Biochemist: What surface does the binder cover on this rhodanese domain-containing protein from Chromatiaceae?

The target: MSGFLGRLFWWLPFGDVPEISAVDLQEQLSGGKEPLQLLDVRSPSEWQNGVIDGSVLVSVQGLKSRIDDLGFDPSRPVIAICHSATRSVGAVRLLNMAGYEDAKQLQGGMLVWLSNGFSVVKPN

The starting minibinder: SEEELARELYREVMRQLERLVEQGRVALVERINAEGFERYDELASISPVDALEIMRRVVEEAQ

Here is the predicted structure of the unmutated complex.
């Protein structure tokens, strides 16, 4: 059931979406490739404990109203990030509905990112 | 597995919602969505299985 009900309940914490691993994301960020578009959809309190440098910070509850105001290029890759890759499923779905051609989530979220020892920065 | 259980619960929730739509109860479905989304911070902070169990109960109790 992907029509009306899928669009209305986009926020449910389940479903398969494209993913990028933490190792692959770190490699792309370090390699100097084209800038990646990073979208952190956690809560503001979670951001205070560290974000991936360069992330646009928009909680998932505010994402729908701001989906056209992220400053992103829909033809380029976007990586949605949450704590454990549950909230970011909904974010990928919203990005797809908004016409993004290559939306993925960070596999395992910030939990896996931090477990790999990869760096974070303070948001302010 | 935890993933298999979450998939089964998701299918059950969506099937119940589909039945409500088939019965013409779209306004109820929209209220269920709004109620569930008001709790999104709670639901997103727990396991998918637990969140889907909560939503299953919300759907059942709304009927």
């Amino acid at each position: 059931m992907s029509g009306f009900l899928g669009r209305l309940f986009w926020w449910l914490p389940f479903g398969d979406v494209p993913e990028i691993s933490a190792v692959d994301l770190q490699e792309q960020l370090s390699g100097g490739k084209e800038p990646l578009q990073l979208l952190d959809v956690r809560s503001p309190s979670e951001w205070q404990n560290g974000v991936i440098d360069g992330s646009v910070l928009v909680s998932v509850q505010g994402l729908k109203s701001r989906i056209d105001d992220l400053g992103f290029d829909p033809s380029r890759p976007v990586i949605a990030i949450c704590h454990s890759a549950t909230r970011s499923v909904g974010a990928v779905r919203l990005l797809n509905m908004a016409g993004y051609e290559d939306a993925k989530q960070l596999q395992g979220g910030m939990l896996v990112w931090l477990s790999n020892g990869f760096s974070v920065v303070k948001p302010n | 597995s935890e993933e298999e259980l979450a998939r089964e619960l998701y299918r059950e929730v969506m099937r119940q919602l589909e039945r409500l739509v088939e019965q013409g109860r779209v306004a109820l479905v929209e209220r269920i969505n709004a109620e569930g989304f008001e709790r999104y911070d709670e639901l997103a902070s727990i396991s998918p299985v637990d969140a889907l169990e909560i939503m299953r109960r919300v759907v059942e109790e709304a009927q």

Structural biologist: Mostly the target's greasy N-terminal stretch: Leu5, Leu8 and Phe9 on a helix, then a loop from Trp10 to Phe14. The binder's three helices also reach a neighbouring patch formed by target Val60, Gln61, Thr86 and Arg87. All the structures and binding changes here are computed predictions, not observations.

Biochemist: Binder Tyr10, in helix 1, rests on target Leu12 and Phe14. True or false: Tyr10 to Phe raises predicted affinity.

Structural biologist: True, and the mutation is kept. The ring holds both contacts and adds target Met1. Shedding the hydroxyl probably suits these nonpolar neighbours.

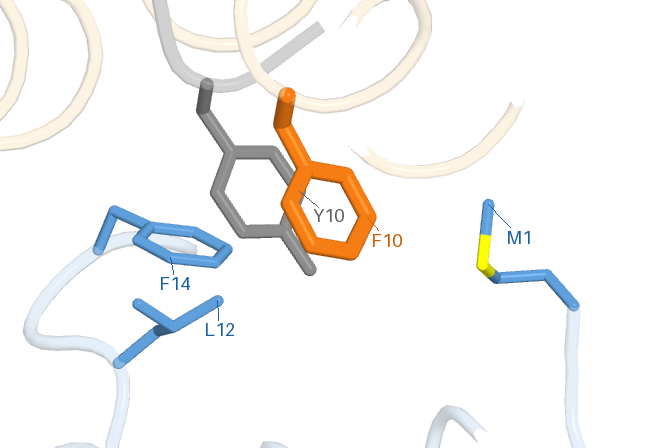
Binder Tyr10 to Phe near target Met1, Leu12 and Phe14, with the old side chain gray, the new one orange and target residues blue. In every panel, a dashed line is a polar contact in that particular model; a bond that most other predictions lack is treated as absent in the text.

Biochemist: Binder Val29, in helix 2, lies against target Phe9. How would you describe the impact of Val29 to Phe?

Structural biologist: Strongly negative, by prediction. The model cannot place this variant with confidence. Perhaps the space accommodates a valine but not a bulky ring.

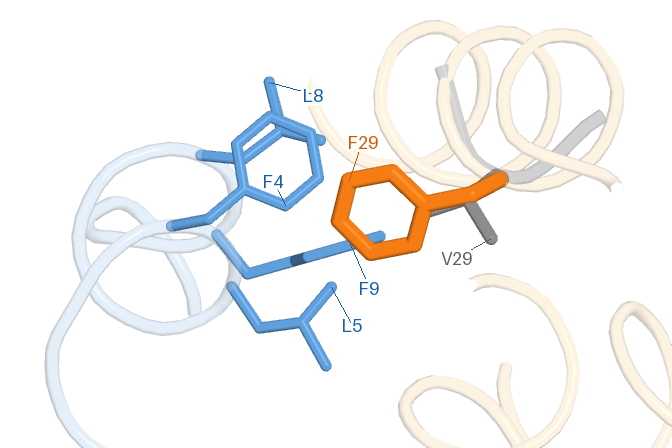
Binder Val29 to Phe, overlaid on the earlier design's pose, with target Phe4, Leu5, Leu8 and Phe9.

Biochemist: Take Met14 to Asp, Leu17 to Phe, Val29 to Ala and Tyr40 to Phe together. The first three positions touch target Phe9, with Met14 and Leu17 also on Leu5, and Met14 on Met1. Binder Tyr40 contacts target Trp11, Val60 and Arg87, hydrogen-bonding to the arginine's backbone. More avid binding, or less?

Structural biologist: Far less avid, the model suggests, with no reliable binding arrangement. A charge among greasy residues is one suspect, but the four mutations cannot be separated.

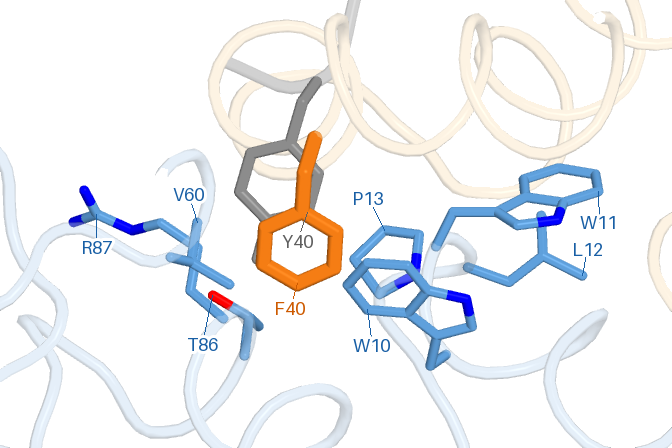
Binder Tyr40 to Phe, with target Trp11, Pro13, Val60 and Arg87.

Biochemist: Binder Met14 sits on target Met1, Leu5 and Phe9, while Pro48, in helix 3, grazes target Pro13 and Phe14. Would Met14 to Arg with Pro48 to Asp bind better or worse than the best design so far?

Structural biologist: Worse, in the prediction. The arginine only brushes target Leu5, and the aspartate skims Pro13, Phe14 and Thr86. Lost hydrophobic packing at binder position 14 is a plausible cause, though either mutation could contribute.

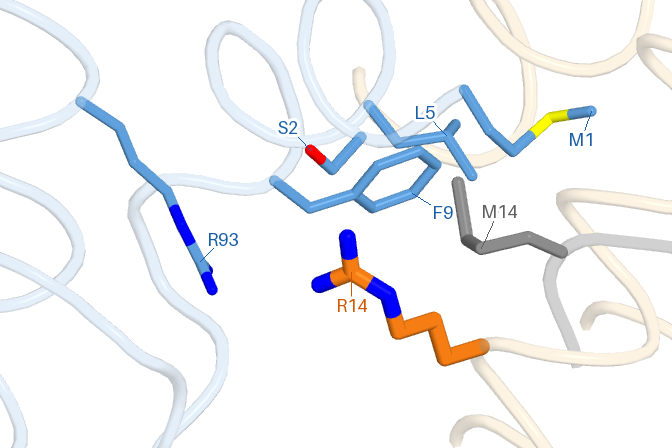
Binder Met14 to Arg, with target Met1, Leu5 and Phe9.

Biochemist: Binder Gly36, in helix 2, hardly reaches target Trp11. Is Gly36 to Leu better, worse or the same?

Structural biologist: Predicted to be better, so it stays. Leucine packs against that tryptophan, probably filling space glycine left empty, and it generally favors a helix more. Binder Val21 also picks up target Phe4, while binder Met55 moves from Trp11 to Phe14.

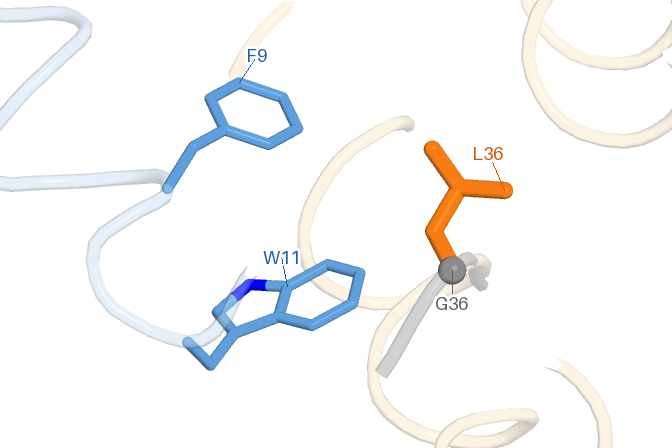
Binder Gly36 to Leu, with target Phe9 and Trp11.

Biochemist: In that design, binder Met14 packs only against target Met1. How does Met14 to Phe stack up?

Structural biologist: Ahead in computed binding, and it is carried forward. The ring reaches target Met1, Leu5, Phe9 and Leu12, apparently filling a hydrophobic hollow more fully. That outweighs two lost contacts, binder Phe10 with target Leu12 and binder Met55 with target Phe14.

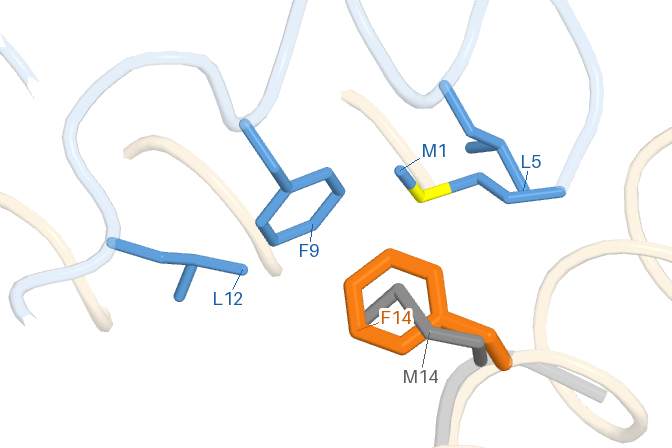
Binder Met14 to Phe, with target Met1, Leu5, Phe9 and Leu12.

Biochemist: Binder Phe37, in helix 2, leans on target Trp10 and Trp11, and Leu52, in helix 3, on target Phe14. True or false: Phe37 to Ile with Leu52 to Val boosts affinity.

Structural biologist: False; predicted affinity falls sharply, and the complex becomes uncertain. Both replacements are smaller and branch near the backbone, so either might fall short of its aromatic partners.

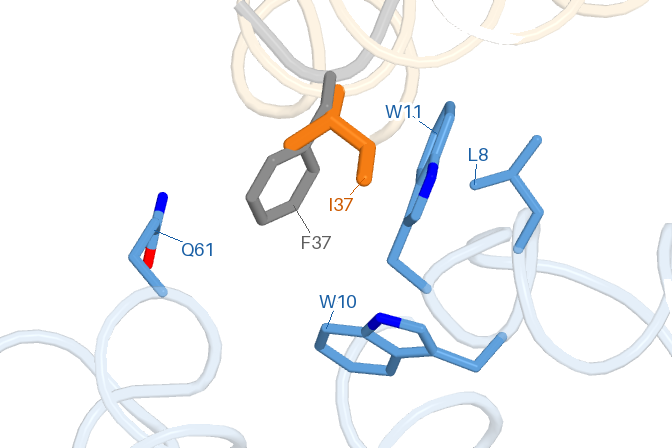
Binder Phe37 to Ile, superimposed on the earlier design's pose, with target Trp10, Trp11 and Gln61.

Biochemist: Binder Phe10 now touches target Met1 and Phe14. What is the impact of Phe10 to His?

Structural biologist: Negligible, the model says, so phenylalanine remains. Histidine makes only glancing contact with target Met1, Leu12 and Phe14. Close packing here may matter little now that the binder's own Phe14 covers Met1 and Leu12.

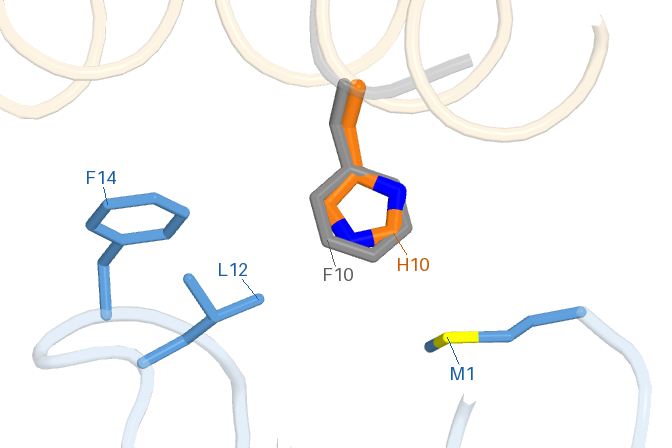
Binder Phe10 to His, with target Met1, Leu12 and Phe14.

Biochemist: After Phe37 to Met alone, changing the ring that meets target Trp10 and Trp11, is binding more or less avid?

Structural biologist: Less avid, as modelled. Methionine keeps Trp11 but loses Trp10, and binder Asp41 loses its hydrogen bond to target Gln61. A salt bridge from binder Arg7 to target Asp16 and packing of binder Ala51 on target Phe14 don't compensate. A broad ring seems better at spanning both tryptophans.

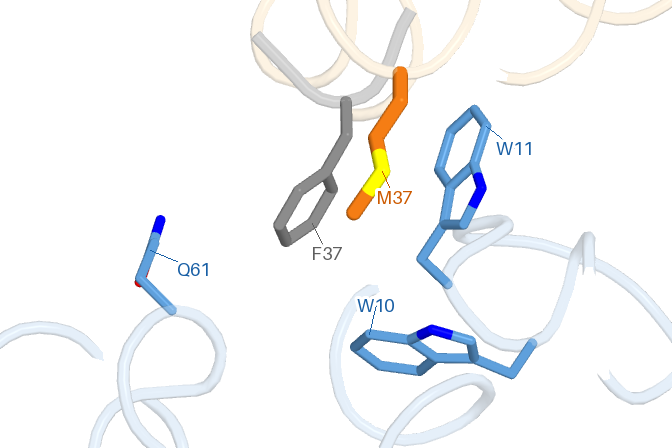
Binder Phe37 to Met, with target Trp10, Trp11 and Gln61.

Biochemist: Binder Asn33, in helix 2, nestles against target Leu8 and Phe9 and hydrogen-bonds to Trp11 and the Leu8 backbone. Would Asn33 to Asp bind better or worse?

Structural biologist: Much worse, by prediction. Aspartate retains the packing and the Trp11 bond, but not the backbone bond. Binder Phe10 trades target Met1 for Leu12, and binder Asp41 and Leu43 let go of target Gln61 and Trp11, respectively. Aspartate lacks the amide's hydrogen-bond donor, and burying its charge is probably costly.

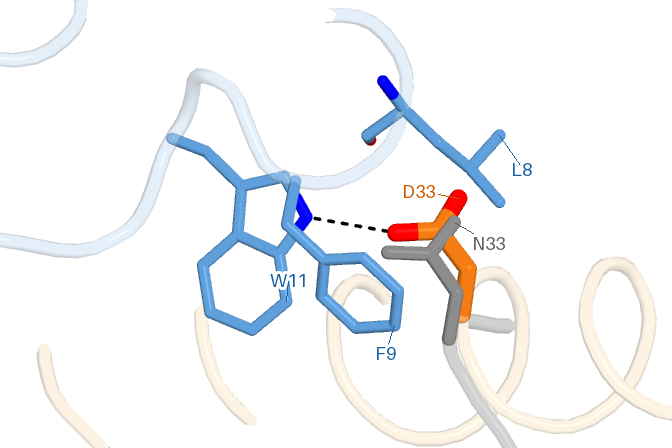
Binder Asn33 to Asp, with target Leu8, Phe9 and Trp11.

Biochemist: Consider Phe10 to Leu, Glu18 to Asp, Val26 to Arg and Met55 to Phe. Binder Phe10 contacts target Met1 and Phe14; Glu18 hydrogen-bonds to target Ser2 and touches Leu5; Val26 meets target Phe4; and Met55 meets target Phe9 and Leu12. Better, worse or the same?

Structural biologist: Worse, according to the model. Arg26 and Phe55 keep their partners, and binder Glu30 gains target Leu8, but Leu10 and Asp18 make only faint contact, without the Ser2 bonds. Helix 1 may sit more loosely, though no single mutation can be blamed.

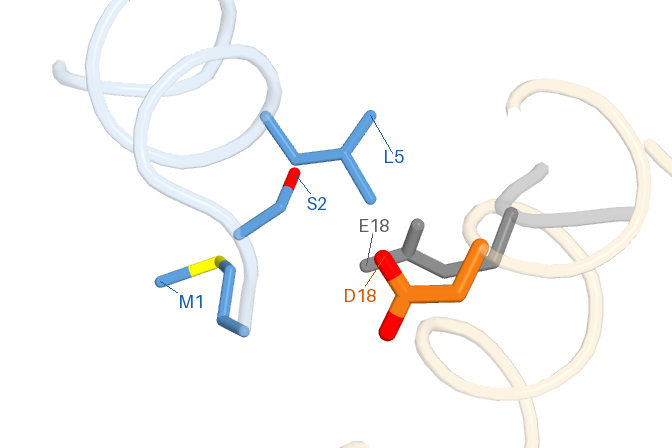
Binder Glu18 to Asp, with target Met1, Ser2 and Leu5.

Biochemist: How does Phe10 to Ser stack up, replacing the ring beside target Met1 and Phe14?

Structural biologist: Roughly level in predicted binding, so the best design so far stands. Serine has no lasting target contact, while binder Ala51 picks up target Phe14. As with histidine, the ring looks dispensable at this stage.

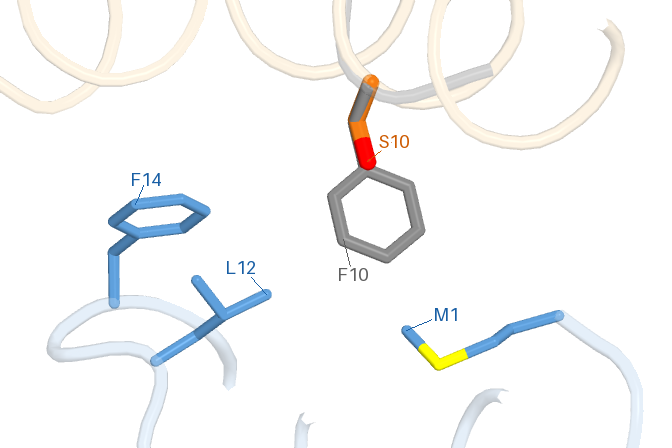
Binder Phe10 to Ser, with target Met1, Leu12 and Phe14.

Biochemist: Binder Glu30, in helix 2, just skims target Phe4 and Leu8. True or false: Glu30 to Asn improves affinity.

Structural biologist: False; computed affinity drops steeply. Asparagine skims the same residues, so local contacts don't explain it. Further along, binder Tyr40 loses target Arg87 and binder Asp41 loses its bond to target Gln61. Asparagine's weaker taste for helices might unsettle helix 2.

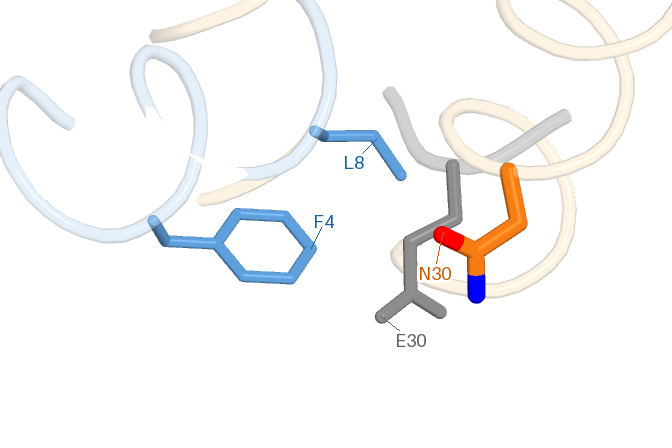
Binder Glu30 to Asn, with target Phe4 and Leu8.

Biochemist: Binder Glu18 bonds to target Ser2 and touches Leu5, Gln23 has no regular partner, Tyr40 covers target Trp11, Pro13, Val60 and Arg87, and Pro48 meets target Phe14. What is the impact of Glu18 to Asp, Gln23 to Arg, Tyr40 to Phe and Pro48 to Thr?

Structural biologist: Positive, the model predicts, and all four are kept. Asp18 preserves the Ser2 bonds and Leu5 contact, Arg23 stays clear of the target, Phe40 keeps everything except Pro13, and Thr48 still meets target Phe14. These contacts don't explain the gain. Asp18 and Phe40 each appeared in a weaker variant, so a combination's outcome says little about its members.

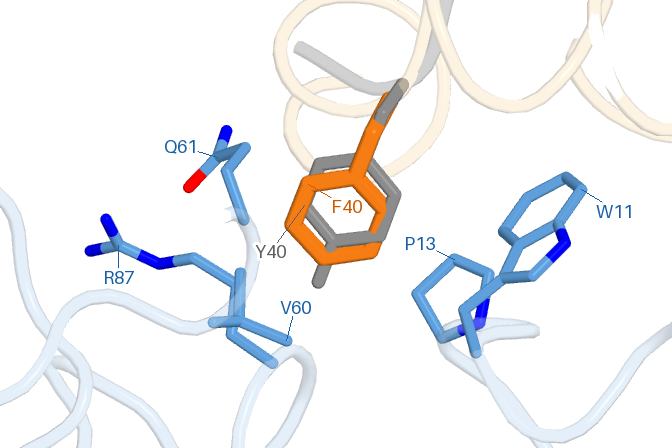
Binder Tyr40 to Phe, with target Trp11, Pro13, Val60 and Arg87.

Biochemist: Binder Phe40 now lies on target Trp11, Val60 and Arg87, and Asp41 hydrogen-bonds to target Gln61. After Phe40 to Leu with Asp41 to Asn, is binding more or less avid?

Structural biologist: More avid, in the model, and both carry forward. Leucine adds target Pro13, and asparagine maintains the Gln61 bond. The backbone of binder Ala44 gains a hydrogen bond to target Thr86, though binder Asp18 loses its bond to the target's Ser2 backbone. The pair may let helix 2 settle closer.

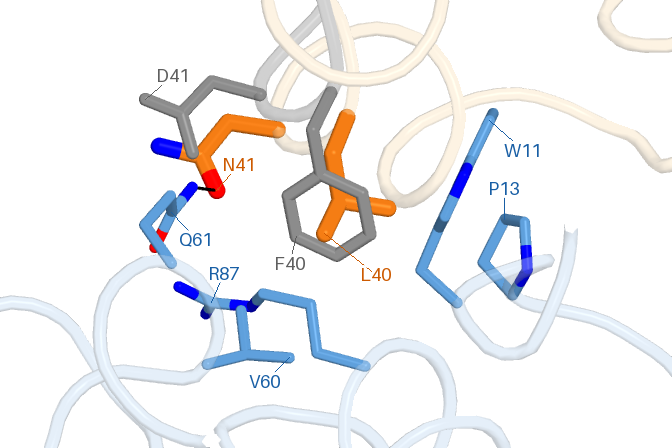
Binder Phe40 to Leu and Asp41 to Asn, with target Trp11, Pro13, Val60, Gln61 and Arg87.

Biochemist: Binder Leu40 sits among target Trp11, Pro13, Val60 and Arg87. Would Leu40 to Glu bind better or worse?

Structural biologist: The prediction is worse. Glutamate forms no salt bridge with Arg87; it leaves that residue and Pro13, touching Trp11, Val60 and Gln61. The target's Gln61 bonds to the backbone of binder Phe37 instead of Asn41, and binder Ala51 and Met55 gain target Phe14. Despite the arginine, this site seems to prefer a hydrophobic side chain.

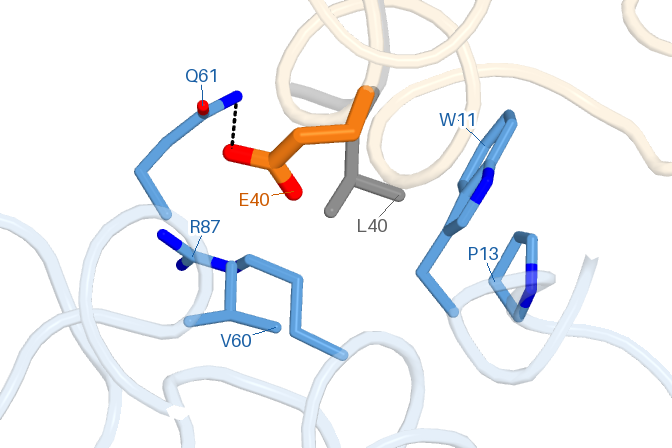
Binder Leu40 to Glu, with target Trp11, Pro13, Val60, Gln61 and Arg87.

Biochemist: Binder Asn33 touches target Leu8 and Phe9 and bonds to Trp11, while Phe37 contacts target Trp10, Trp11 and Gln61. Is Asn33 to Leu with Phe37 to Ile better, worse or the same?

Structural biologist: Far worse as computed, with no trustworthy placement on the target. Leucine's side chain cannot hydrogen-bond and isoleucine has no ring, so two holds on Trp11 may weaken at once.

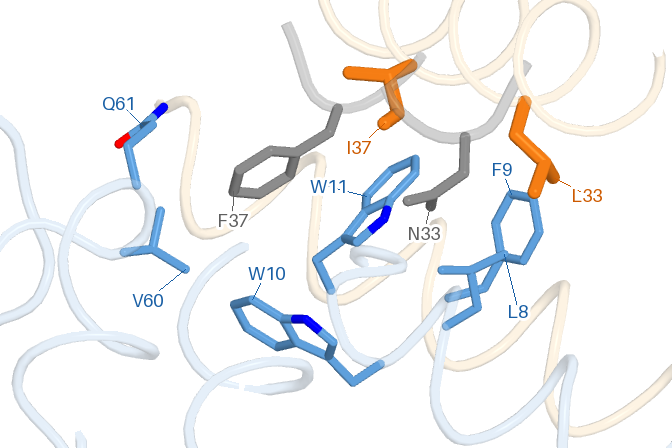
Binder Phe37 to Ile and Asn33 to Leu, laid over the earlier design's pose, with target Leu8, Phe9, Trp10 and Trp11.

Biochemist: How does a variant with Asp18 to Phe, Val21 to Leu, Asn33 to Glu and Leu43 to Tyr stack up? Binder Asp18 contacts target Ser2 and Leu5, Val21 meets target Phe4, Asn33 holds target Leu8, Phe9 and Trp11, and Leu43 also touches Trp11.

Structural biologist: Far behind in predicted binding. Glu33 keeps its contacts, Leu21 adds target Leu5, and binder Leu36 and Met55 gain target Phe9. But Phe18 loses the Ser2 bond, Tyr43 finds no stable partner, and binder Leu40 comes off target Pro13, Val60 and Arg87. A buried charge at position 33 could again hurt, although the mutations are confounded.

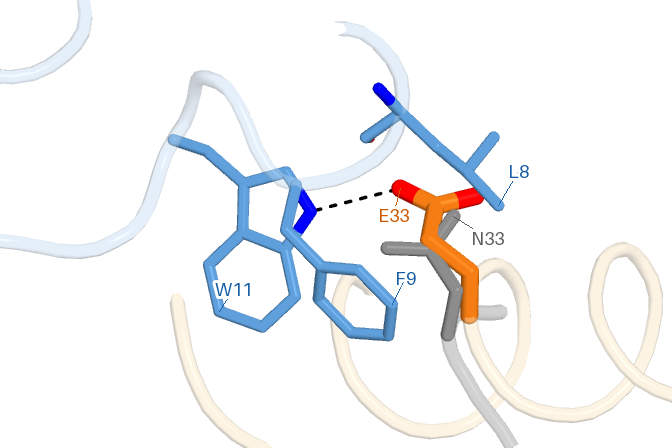
Binder Asn33 to Glu, with target Leu8, Phe9 and Trp11.

Biochemist: Which design comes out best overall?

Structural biologist: The one carrying Phe10, Phe14, Asp18, Arg23, Leu36, Leu40, Asn41 and Thr48. It is predicted to bind far better than the start, with a confidently modelled interface.

Its sequence: SEEELARELFREVFRQLDRLVERGRVALVERINAELFERLNELASISTVDALEIMRRVVEEAQ

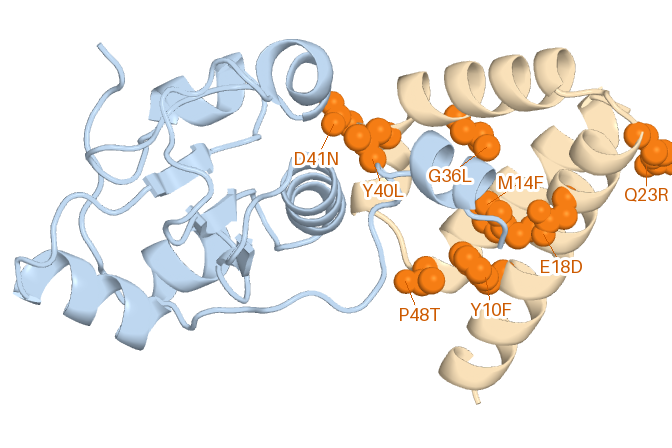
The final complex, with the target pale blue, the binder pale orange and side chains that differ from the start as orange spheres.

Biochemist: What does this target want from a binder?

Structural biologist: The predictions favor hydrophobic cover for its N-terminal stretch. On the binder, that means phenylalanine at 14, alongside Leu17, against target Leu5 and Phe9; leucine at 36 on target Trp11; and phenylalanine at 37 across target Trp10 and Trp11. Binder position 40 does well with leucine against target Pro13, Val60 and Arg87. Among polar contacts, they favor neutral Asn33 bonding to target Trp11, with supporting hydrogen bonds from binder position 18 to target Ser2 and from 41 to target Gln61. Binder position 10 is tolerant once 14 is aromatic.

They argue against acidic residues at binder positions 33 and 40, a bulky ring at 29, asparagine at 30 and giving up the ring at 37. Charge at 14 also looks unfavorable, though it appears only alongside other mutations.